# Changing a minibinder against GrpE

The target was protein GrpE from Candidatus Tremblaya phenacola.

Target sequence: MKTNTKELKEVSPKDKPTANEEEKLKNLEEELNNIKAQEKDNMLRIKADMENIRKRTKKDIEKAHKLALERFTSELLPALDNLERALDTIDKSNQELKATIEGIELTLKTLLDITQRIGINVIDEANVSFNPNIHQAMCILETTESMSNKVITVLQKGYALNGKLIRPAMVTVSKGKHVFTEKTDSKTI

Starting binder: GPYEEIPEGMMELLRMKDVEEALEFAEEIAEEFKEDAKNDEEISILYEILEQFIKLLAFIKELS

In silico complex, binder last:
């Protein structure tokens, strides 16, 4: 048995701290409170860091999806162009192949319609102002019209996905001739 | 996931030379992701494109 509790009750050095021991207790209590505050701040910072990581991960996934669609589109569209050109060389008066050719043409149209739901925009208008952001001039054609810098013919369709250019339209562009009038004021006298 | 695998499979189809092998491969991809397409709208659109590839390959096979 340790000591008799009545004797310890009267006052022992263990039950009554000195001024120096009381100061140490206050210093330790203050240090503990500072550690608790620091741990709370650390927890808040960790929580903020976890939220930032979660947001970045979501953005990275969305970027990967967009990049996959862009790569796919850039490979798909030249293949469709090649198939369309191949179909143009087939004799469409051949009745044995007519239904199959029409099926291919309908399927291609349906494919293009579906890609528009993903956000693909076709660049195929003629007789519009040349725009180097969406067109690539392959040829310049002189015209008797005074209008310059117009798209005359679309040689190959262009495509954009959600506003980002995947492939420019390959076009021919007008260059207006500067035509002097046959009637000149230089006739003497 | 299916967001990347379906487009990657379709790009591989574009590189295949044998129409019958491409058709079999396209049908395998379609079967693998059929249920995913029912549960996700973006996957459903990609699946629709894959179905059109299958139809296109079948028609091209008829030309051969």
């Amino acid at each position: 048995m340790k000591t008799n509790t009545k004797e310890l009750k009267e006052v022992s050095p263990k039950d009554k701290p000195t001024a120096n021991e009381e100061e140490k207790l206050k210093n330790l209590e203050e240090e503990l409170n500072n550690i608790k505050a620091q741990e709370k701040d650390n927890m808040l910072r960790i929580k903020a860091d976890m939220e930032n990581i979660r947001k970045r991960t979501k953005k990275d996934i969305e970027k990967a999806h967009k990049l996959a669609l862009e790569r796919f589109t850039s490979e798909l569209l030249p293949a469709l162009d090649n198939l369309e050109r191949a179909l143009d060389t087939i004799d469409k008066s051949n009745q044995e192949l007519k239904a199959t050719i029409e099926g291919i043409e309908l399927t291609l149209k349906t494919l293009l319609d579906i890609t528009q739901r993903i956000g693909i925009n076709v660049i195929d208008e003629a007789n519009v102002s040349f725009n180097p952001n969406i067109h690539q001039a392959m040829c310049i054609l002189e015209t008797t019209e005074s209008m310059s810098n117009k798209v005359i013919t679309v040689l190959q369709k262009g495509y954009a996905l959600n506003g980002k250019l995947i492939r420019p339209a390959m076009v021919t562009v007008s260059k207006g001739k500067h035509v002097f009038t046959e009637k000149t004021d230089s006739k003497t006298i | 996931g299916p967001y990347e695998e379906i487009p990657e499979g379709m790009m591989e189809l574009l590189r295949m030379k044998d129409v019958e092998e491409a058709l079999e491969f396209a049908e395998e991809i379609a079967e693998e992701f059929k249920e995913d397409a029912k549960n996700d709208e973006e996957i459903s659109i990609l699946y629709e494109i894959l179905e059109q590839f299958i139809k296109l390959l079948a028609f091209i096979k008829e030309l051969s």

Every structure and binding outcome here was predicted by computer, and none came from an assay.

## Round 1: histidine in place of Tyr3, alanine in place of Glu48, glutamine in place of Leu56

We begin with three binder residues changed at once. Tyr3, on the first helix, rested against the target's His65. On the third helix, Glu48 formed a salt bridge with the target's Arg117, and Leu56 nestled against its Leu83, Ile104 and Thr107.

The modelled interaction got far weaker, so the starting design remained the parent, the best design so far and the basis for the next round. The variant could not be placed reliably on the target. A polar glutamine probably suited that greasy patch poorly, but any of the changes could have contributed.

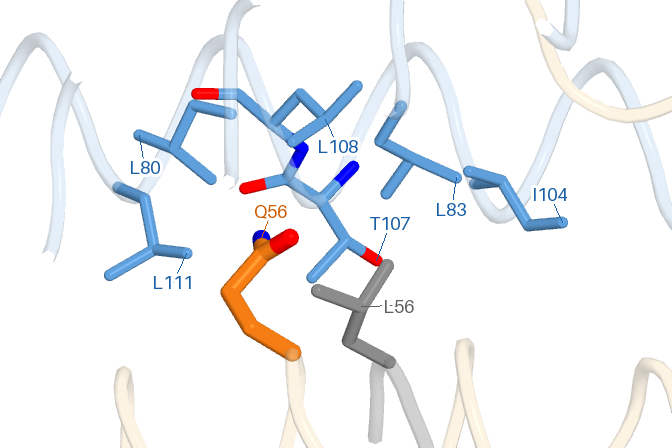
Glutamine in place of Leu56, laid onto the parent's pose near the target's Leu83, Ile104 and Thr107, with the old side chain gray, the new one orange and target residues blue. Each close-up shows one of several predicted models, with close polar atoms joined by dashes; the text follows the consensus of the predictions, so the two can differ.

## Round 2: lysine in place of Gly9

Gly9 sat in the binder's first helix and had no lasting contact with the target.

This variant was superior by the score and became the parent. Lysine made no lasting contact either, so the interface offered no explanation. Glycine is a poor helix former, and lysine may have steadied the helix.

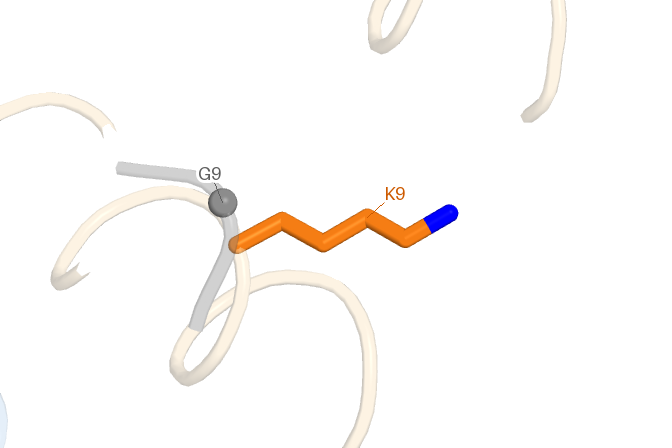
Lysine in place of Gly9, with no target residue near enough to draw.

## Round 3: isoleucine in place of Glu27

Glu27, on the binder's second helix, also lay clear of the target.

The change was computed to be unfavorable and was dropped. Isoleucine stayed out of contact too. Perhaps a branched, greasy side chain served the binder's own fold less well than glutamate.

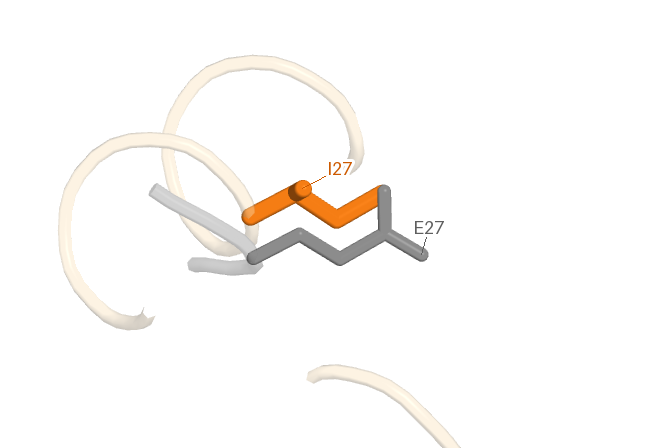
Isoleucine in place of Glu27, with no target residue in range.

## Round 4: lysine in place of Leu63

Near the end of the binder's third helix, Leu63 lay against the target's Leu97, Thr100 and Ile104.

With lysine there, the modelled interaction got weaker, and the parent stood. Lysine reached only Leu97, and the binder's neighboring Glu62 lost its hydrogen bond to the target's Thr100. This largely nonpolar patch seemed to prefer leucine to a charged side chain.

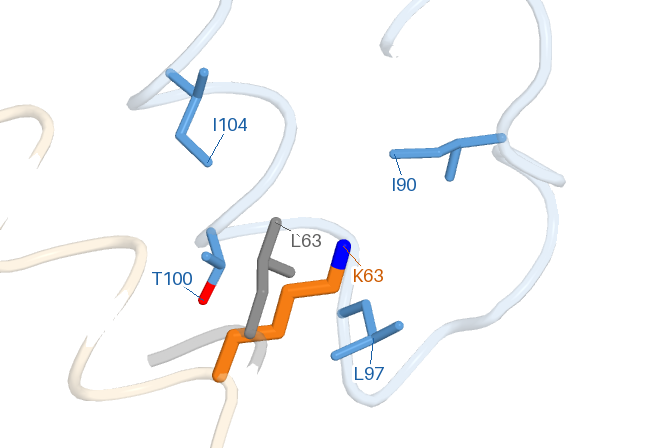
Lysine in place of Leu63, with the target's Ile90, Leu97, Thr100 and Ile104.

## Round 5: isoleucine in place of Tyr3

Now back to the binder's Tyr3, whose partner was the target's His65.

The variant was far inferior by the score and was set aside. Yet isoleucine still touched His65, so the contacts alone did not explain the drop. Tyrosine's broad ring or its hydroxyl may have offered something that isoleucine could not.

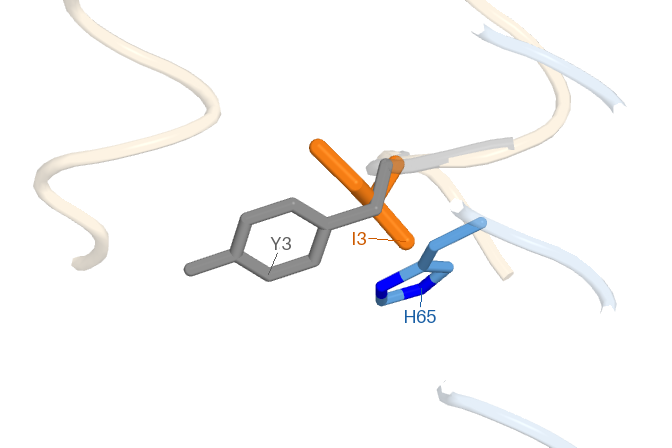
Isoleucine in place of Tyr3, beside the target's His65.

## Round 6: phenylalanine in place of Gln52, arginine in place of Glu62

Both positions belonged to the binder's third helix. Gln52 lay across the target's Thr107, Thr110, Leu111 and Ile114, while Glu62 made the hydrogen bond to its Thr100.

Together, the changes were computed to be highly unfavorable, and neither was kept. No dependable binding arrangement emerged. A rigid ring at position 52 might have crowded the target's helix, though its effect could not be separated from the charge reversal.

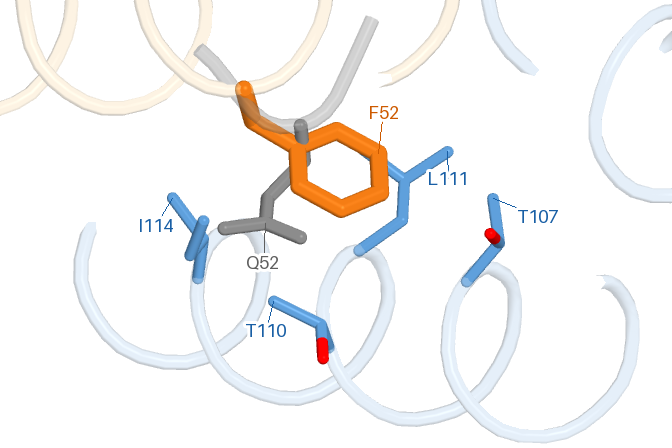
Phenylalanine in place of Gln52, with the target's Thr107, Thr110, Leu111 and Ile114.

## Round 7: glutamine in place of Glu48, asparagine in place of Phe53

The binder's Glu48 touched the target's Ile114 and paired with its Arg117. One helical turn along, Phe53 sat against the target's Phe72, Leu76 and Leu111.

The modelled interaction got much weaker, leaving the parent as it was, and the variant's position on the target was uncertain. Trading a large hydrophobic ring for a small amide was a plausible cause, but the charge needed for the salt bridge had gone as well.

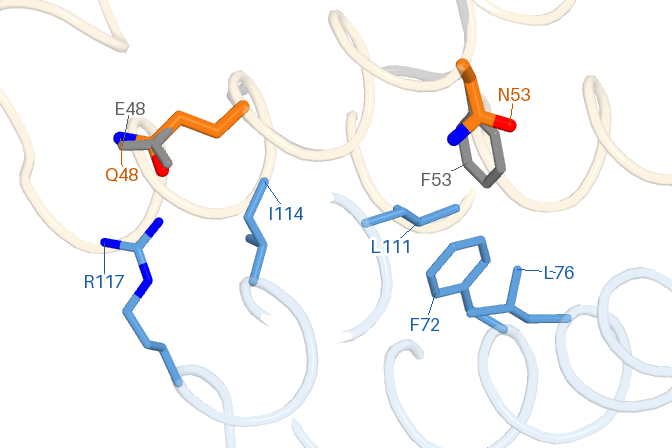
Asparagine in place of Phe53 and glutamine in place of Glu48, laid onto the parent's pose near the target's Phe72, Leu76, Leu111, Ile114 and Arg117.

## Round 8: histidine in place of Leu14

From the binder's first helix, Leu14 pressed against the target's Phe72, Glu75 and Leu76.

This single change left the design far inferior by the score, and it was discarded. The prediction settled on no convincing pose. Histidine's polar ring was probably a poor substitute for leucine against Phe72 and Leu76.

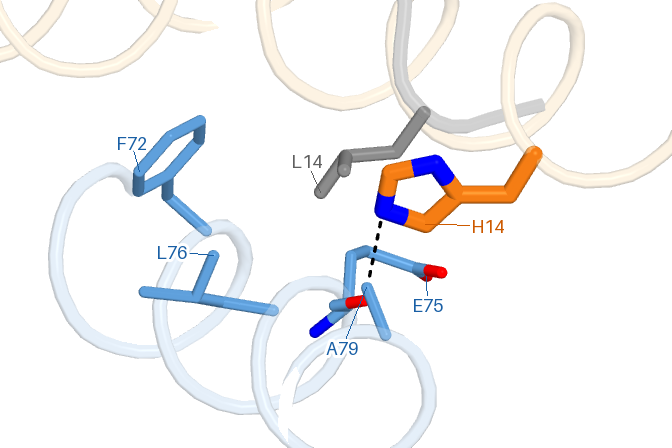
Histidine in place of Leu14, with the target's Phe72, Glu75, Leu76 and Ala79.

## Round 9: isoleucine in place of Met11, leucine in place of Ile45

Met11, on the binder's first helix, touched the target's Arg71, Phe72 and Glu75. Ile45, on the third, touched its Ile118.

The modelled interaction got stronger, and both changes passed into the new parent. Ile11 kept methionine's partners, Leu45 reached Arg117 as well as Ile118, and the binder's Ile49 now met Ile118 too. Reshaping the side chains while keeping them hydrophobic may have tightened the fit, although neither change was tested alone.

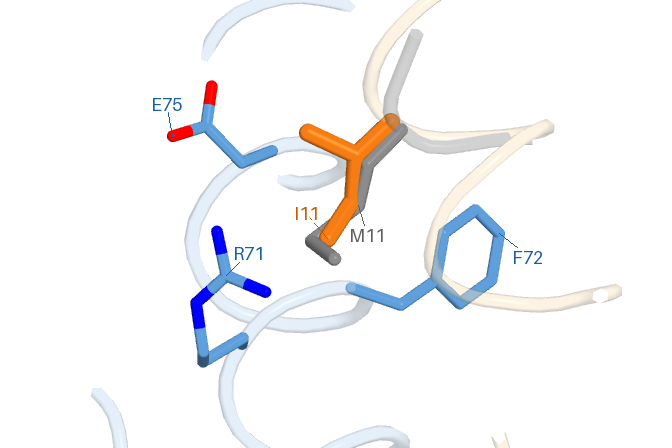
Isoleucine in place of Met11, with the target's Arg71, Phe72 and Glu75.

## Round 10: tyrosine in place of both Glu4 and Pro7

Early in the binder's first helix, Glu4 touched the target's Ala64, and Pro7 its Ala68.

By the score, the variant was about level with the parent, which was retained. Tyr4 added a contact with Ala68, and Tyr7 extended to Leu69 and Phe72. The binder's Leu46 also met the target's Phe72, while its Phe53 lost that contact. The rings may have rearranged the packing without improving it.

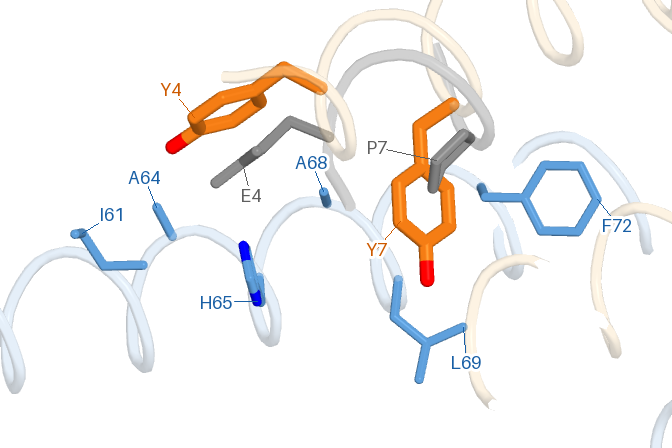
Tyrosines in place of Glu4 and Pro7, near the target's Ala64, Ala68, Leu69 and Phe72.

## Round 11: valine in place of Glu4, tyrosine in place of Ile11, threonine in place of Arg15

Along the same binder helix, Glu4 touched the target's Ala64, and Ile11 its Arg71, Phe72 and Glu75. Arg15 formed a salt bridge with Glu75, while lying near the similarly charged Arg71.

The combination was computed to be unfavorable and went no further. Val4 and Tyr11 kept the old partners, but Thr15 lost touch with the target. Elsewhere, the binder's Tyr3 gained a backbone hydrogen bond with His65, and its Gln52 slipped off Ile114. The missing salt bridge was a reasonable suspect, though it was not isolated.

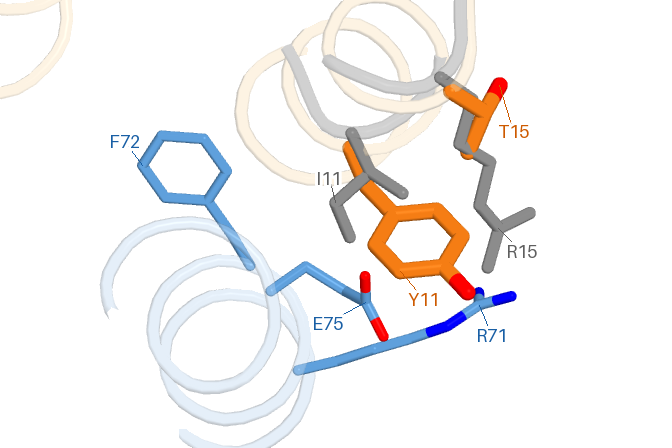
Tyrosine in place of Ile11 and threonine in place of Arg15, with the target's Arg71, Phe72 and Glu75.

## Round 12: phenylalanine in place of Met10, arginine in place of Ile11

These binder neighbors both touched the target's Phe72, and Ile11 also met its Arg71 and Glu75.

The design proved far inferior by the score, so the parent stayed. Phe10 reached both Phe72 and Leu76. Arg11 formed a salt bridge with Glu75 but gave up Arg71 and Phe72, and among other shifts, the binder's Leu14 also came off Phe72. The new charge pair may not have repaid the disturbed hydrophobic packing.

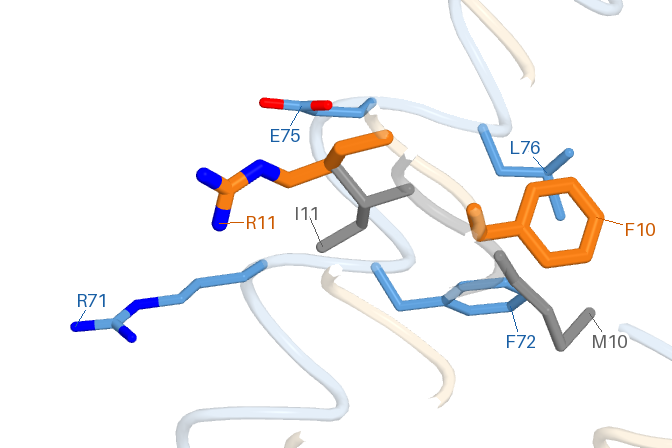
Arginine in place of Ile11 and phenylalanine in place of Met10, with the target's Arg71, Phe72, Glu75 and Leu76.

## Round 13: isoleucine in place of Pro7, alanine in place of Ile49, lysine in place of Glu62

The binder's Pro7 touched the target's Ala68. Ile49 sat among the target's Phe72, Leu111, Ile114 and Ile118, and Glu62 was hydrogen-bonded to its Thr100.

The trio was computed to be favorable and was carried forward. Ile7 touched both Ala68 and Leu69, whereas Ala49 only grazed Leu111 and Ile114, and Lys62 merely brushed Thr100. The binder's Lys55 picked up Thr107, and its Glu4 left Ala64. Removing proline may have helped the helix, or alanine may have let the surfaces settle together, but no single change could take the credit.

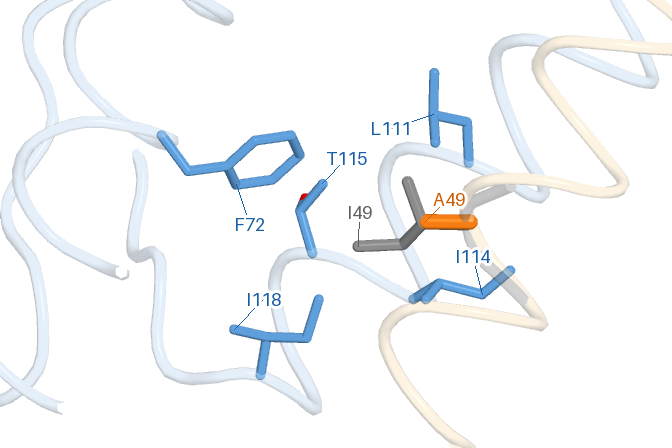
Alanine in place of Ile49, with the target's Phe72, Leu111, Ile114 and Ile118.

## Round 14: serine in place of Gln52

Recall that the binder's Gln52 spanned the target's Thr107, Thr110, Leu111 and Ile114.

The modelled interaction was essentially unchanged, and the parent kept its glutamine. Serine touched only Leu111, which suggested that glutamine's longer reach contributed little.

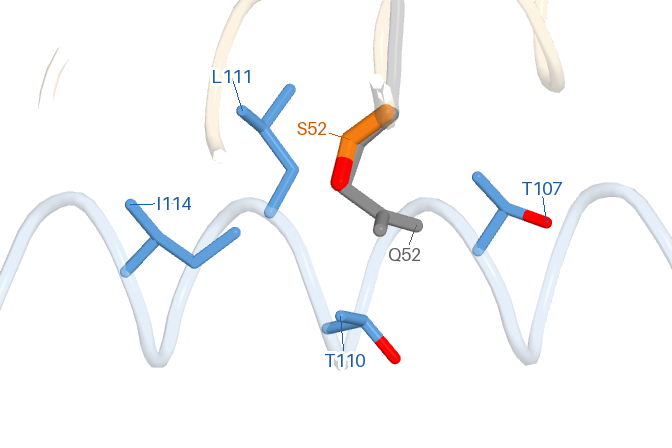
Serine in place of Gln52, with the target's Thr107, Thr110, Leu111 and Ile114.

## Round 15: lysine in place of Asn39, glutamine in place of Ser64

Neither Asn39, on the binder's second helix, nor Ser64, at its tail, had a steady partner on the target.

The pair was computed to be roughly neutral and was not adopted. The new residues also stayed clear of the target, presumably leaving the interface undisturbed.

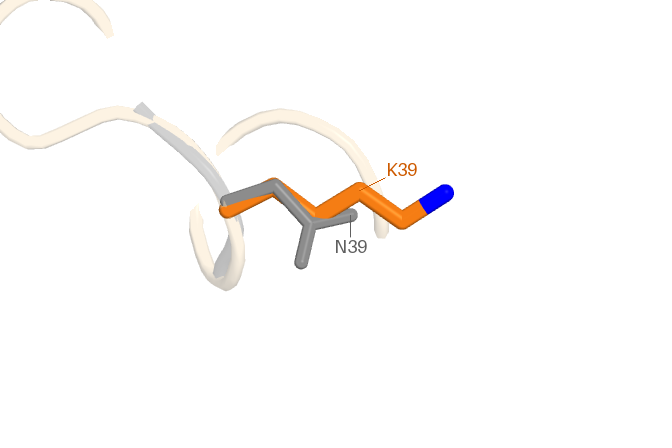
Lysine in place of Asn39, with no target residue close enough to show.

## Round 16: lysine in place of Glu8, methionine in place of Ile60

Glu8, on the binder's first helix, formed a salt bridge with the target's Arg71. Ile60, on the third, just skimmed its Ile104.

The score hardly distinguished the variant from the parent, which stayed in place. Neither new residue held a contact, so this salt bridge appeared dispensable, at least alongside the methionine.

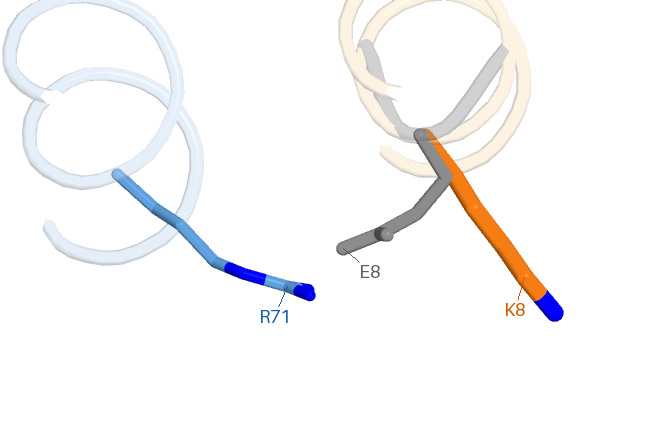
Lysine in place of Glu8, with the target's Arg71.

## Round 17: lysine in place of Arg15, phenylalanine in place of Leu56

The binder's Arg15 paired with the target's Glu75, close to its Arg71, and Leu56 fitted against the target's Leu83, Ile104 and Thr107.

Here the modelled interaction got weaker, and both changes were dropped. Lys15 preserved the salt bridge, but Phe56 lost Thr107. Along the binder's third helix, Gln52 came off Ile114, Phe53 off Phe72, and Lys55 off Thr107. The larger ring may have nudged that helix away, though a cost from lysine could not be excluded.

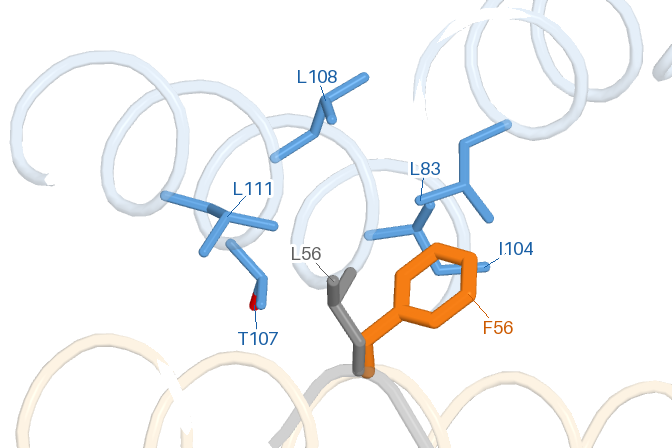
Phenylalanine in place of Leu56, with the target's Leu83, Ile104, Thr107, Leu108 and Leu111.

## What this target wants from a binder

The best design came from round 13. It carried Ile7, Lys9, Ile11, Leu45, Ala49 and Lys62, had a confidently predicted interface, and was far superior to the start by the score.

Final binder: GPYEEIIEKMIELLRMKDVEEALEFAEEIAEEFKEDAKNDEEISLLYEALEQFIKLLAFIKKLS

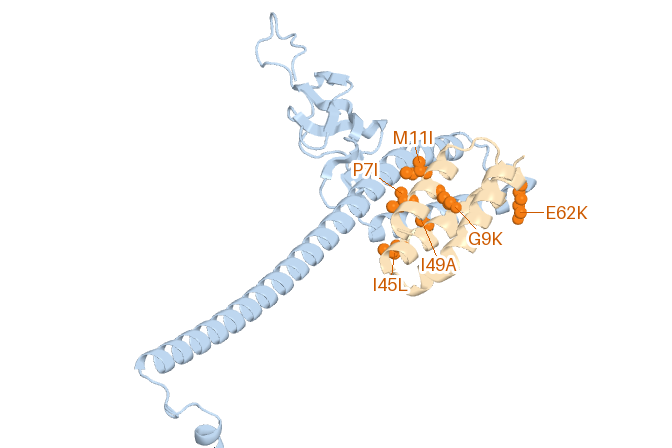
The final complex, with the target pale blue, the binder pale orange and side chains that differ from the start as orange spheres.

The predictions favored a largely hydrophobic face built from two binder helices. On the first, that meant tyrosine at position 3 against the target's His65, and nonpolar Ile7, Met10, Ile11 and Leu14 along the target's stretch from Ala68 to Leu76. On the third, the binder's Leu45 met the target's Ile118, Phe53 met Phe72, Leu76 and Leu111, and Leu56, Phe59 and Leu63 gathered around the target's Ile104.

The favored designs also kept salt bridges from the binder's Arg15 to the target's Glu75 and from Glu48 to Arg117, although neither was tested alone. Small side chains were tolerated at binder positions 49 and 52, and lysine was preferred to glycine at position 9.

As for what to avoid, the clearest predicted penalties came from isoleucine at binder position 3 or 27, histidine at 14 and lysine at 63. Combined changes also cautioned against polar residues at 53 and 56, arginine at 11, and added rings at 52 or 56. Throughout, simply touching more of the target did not guarantee stronger predicted binding.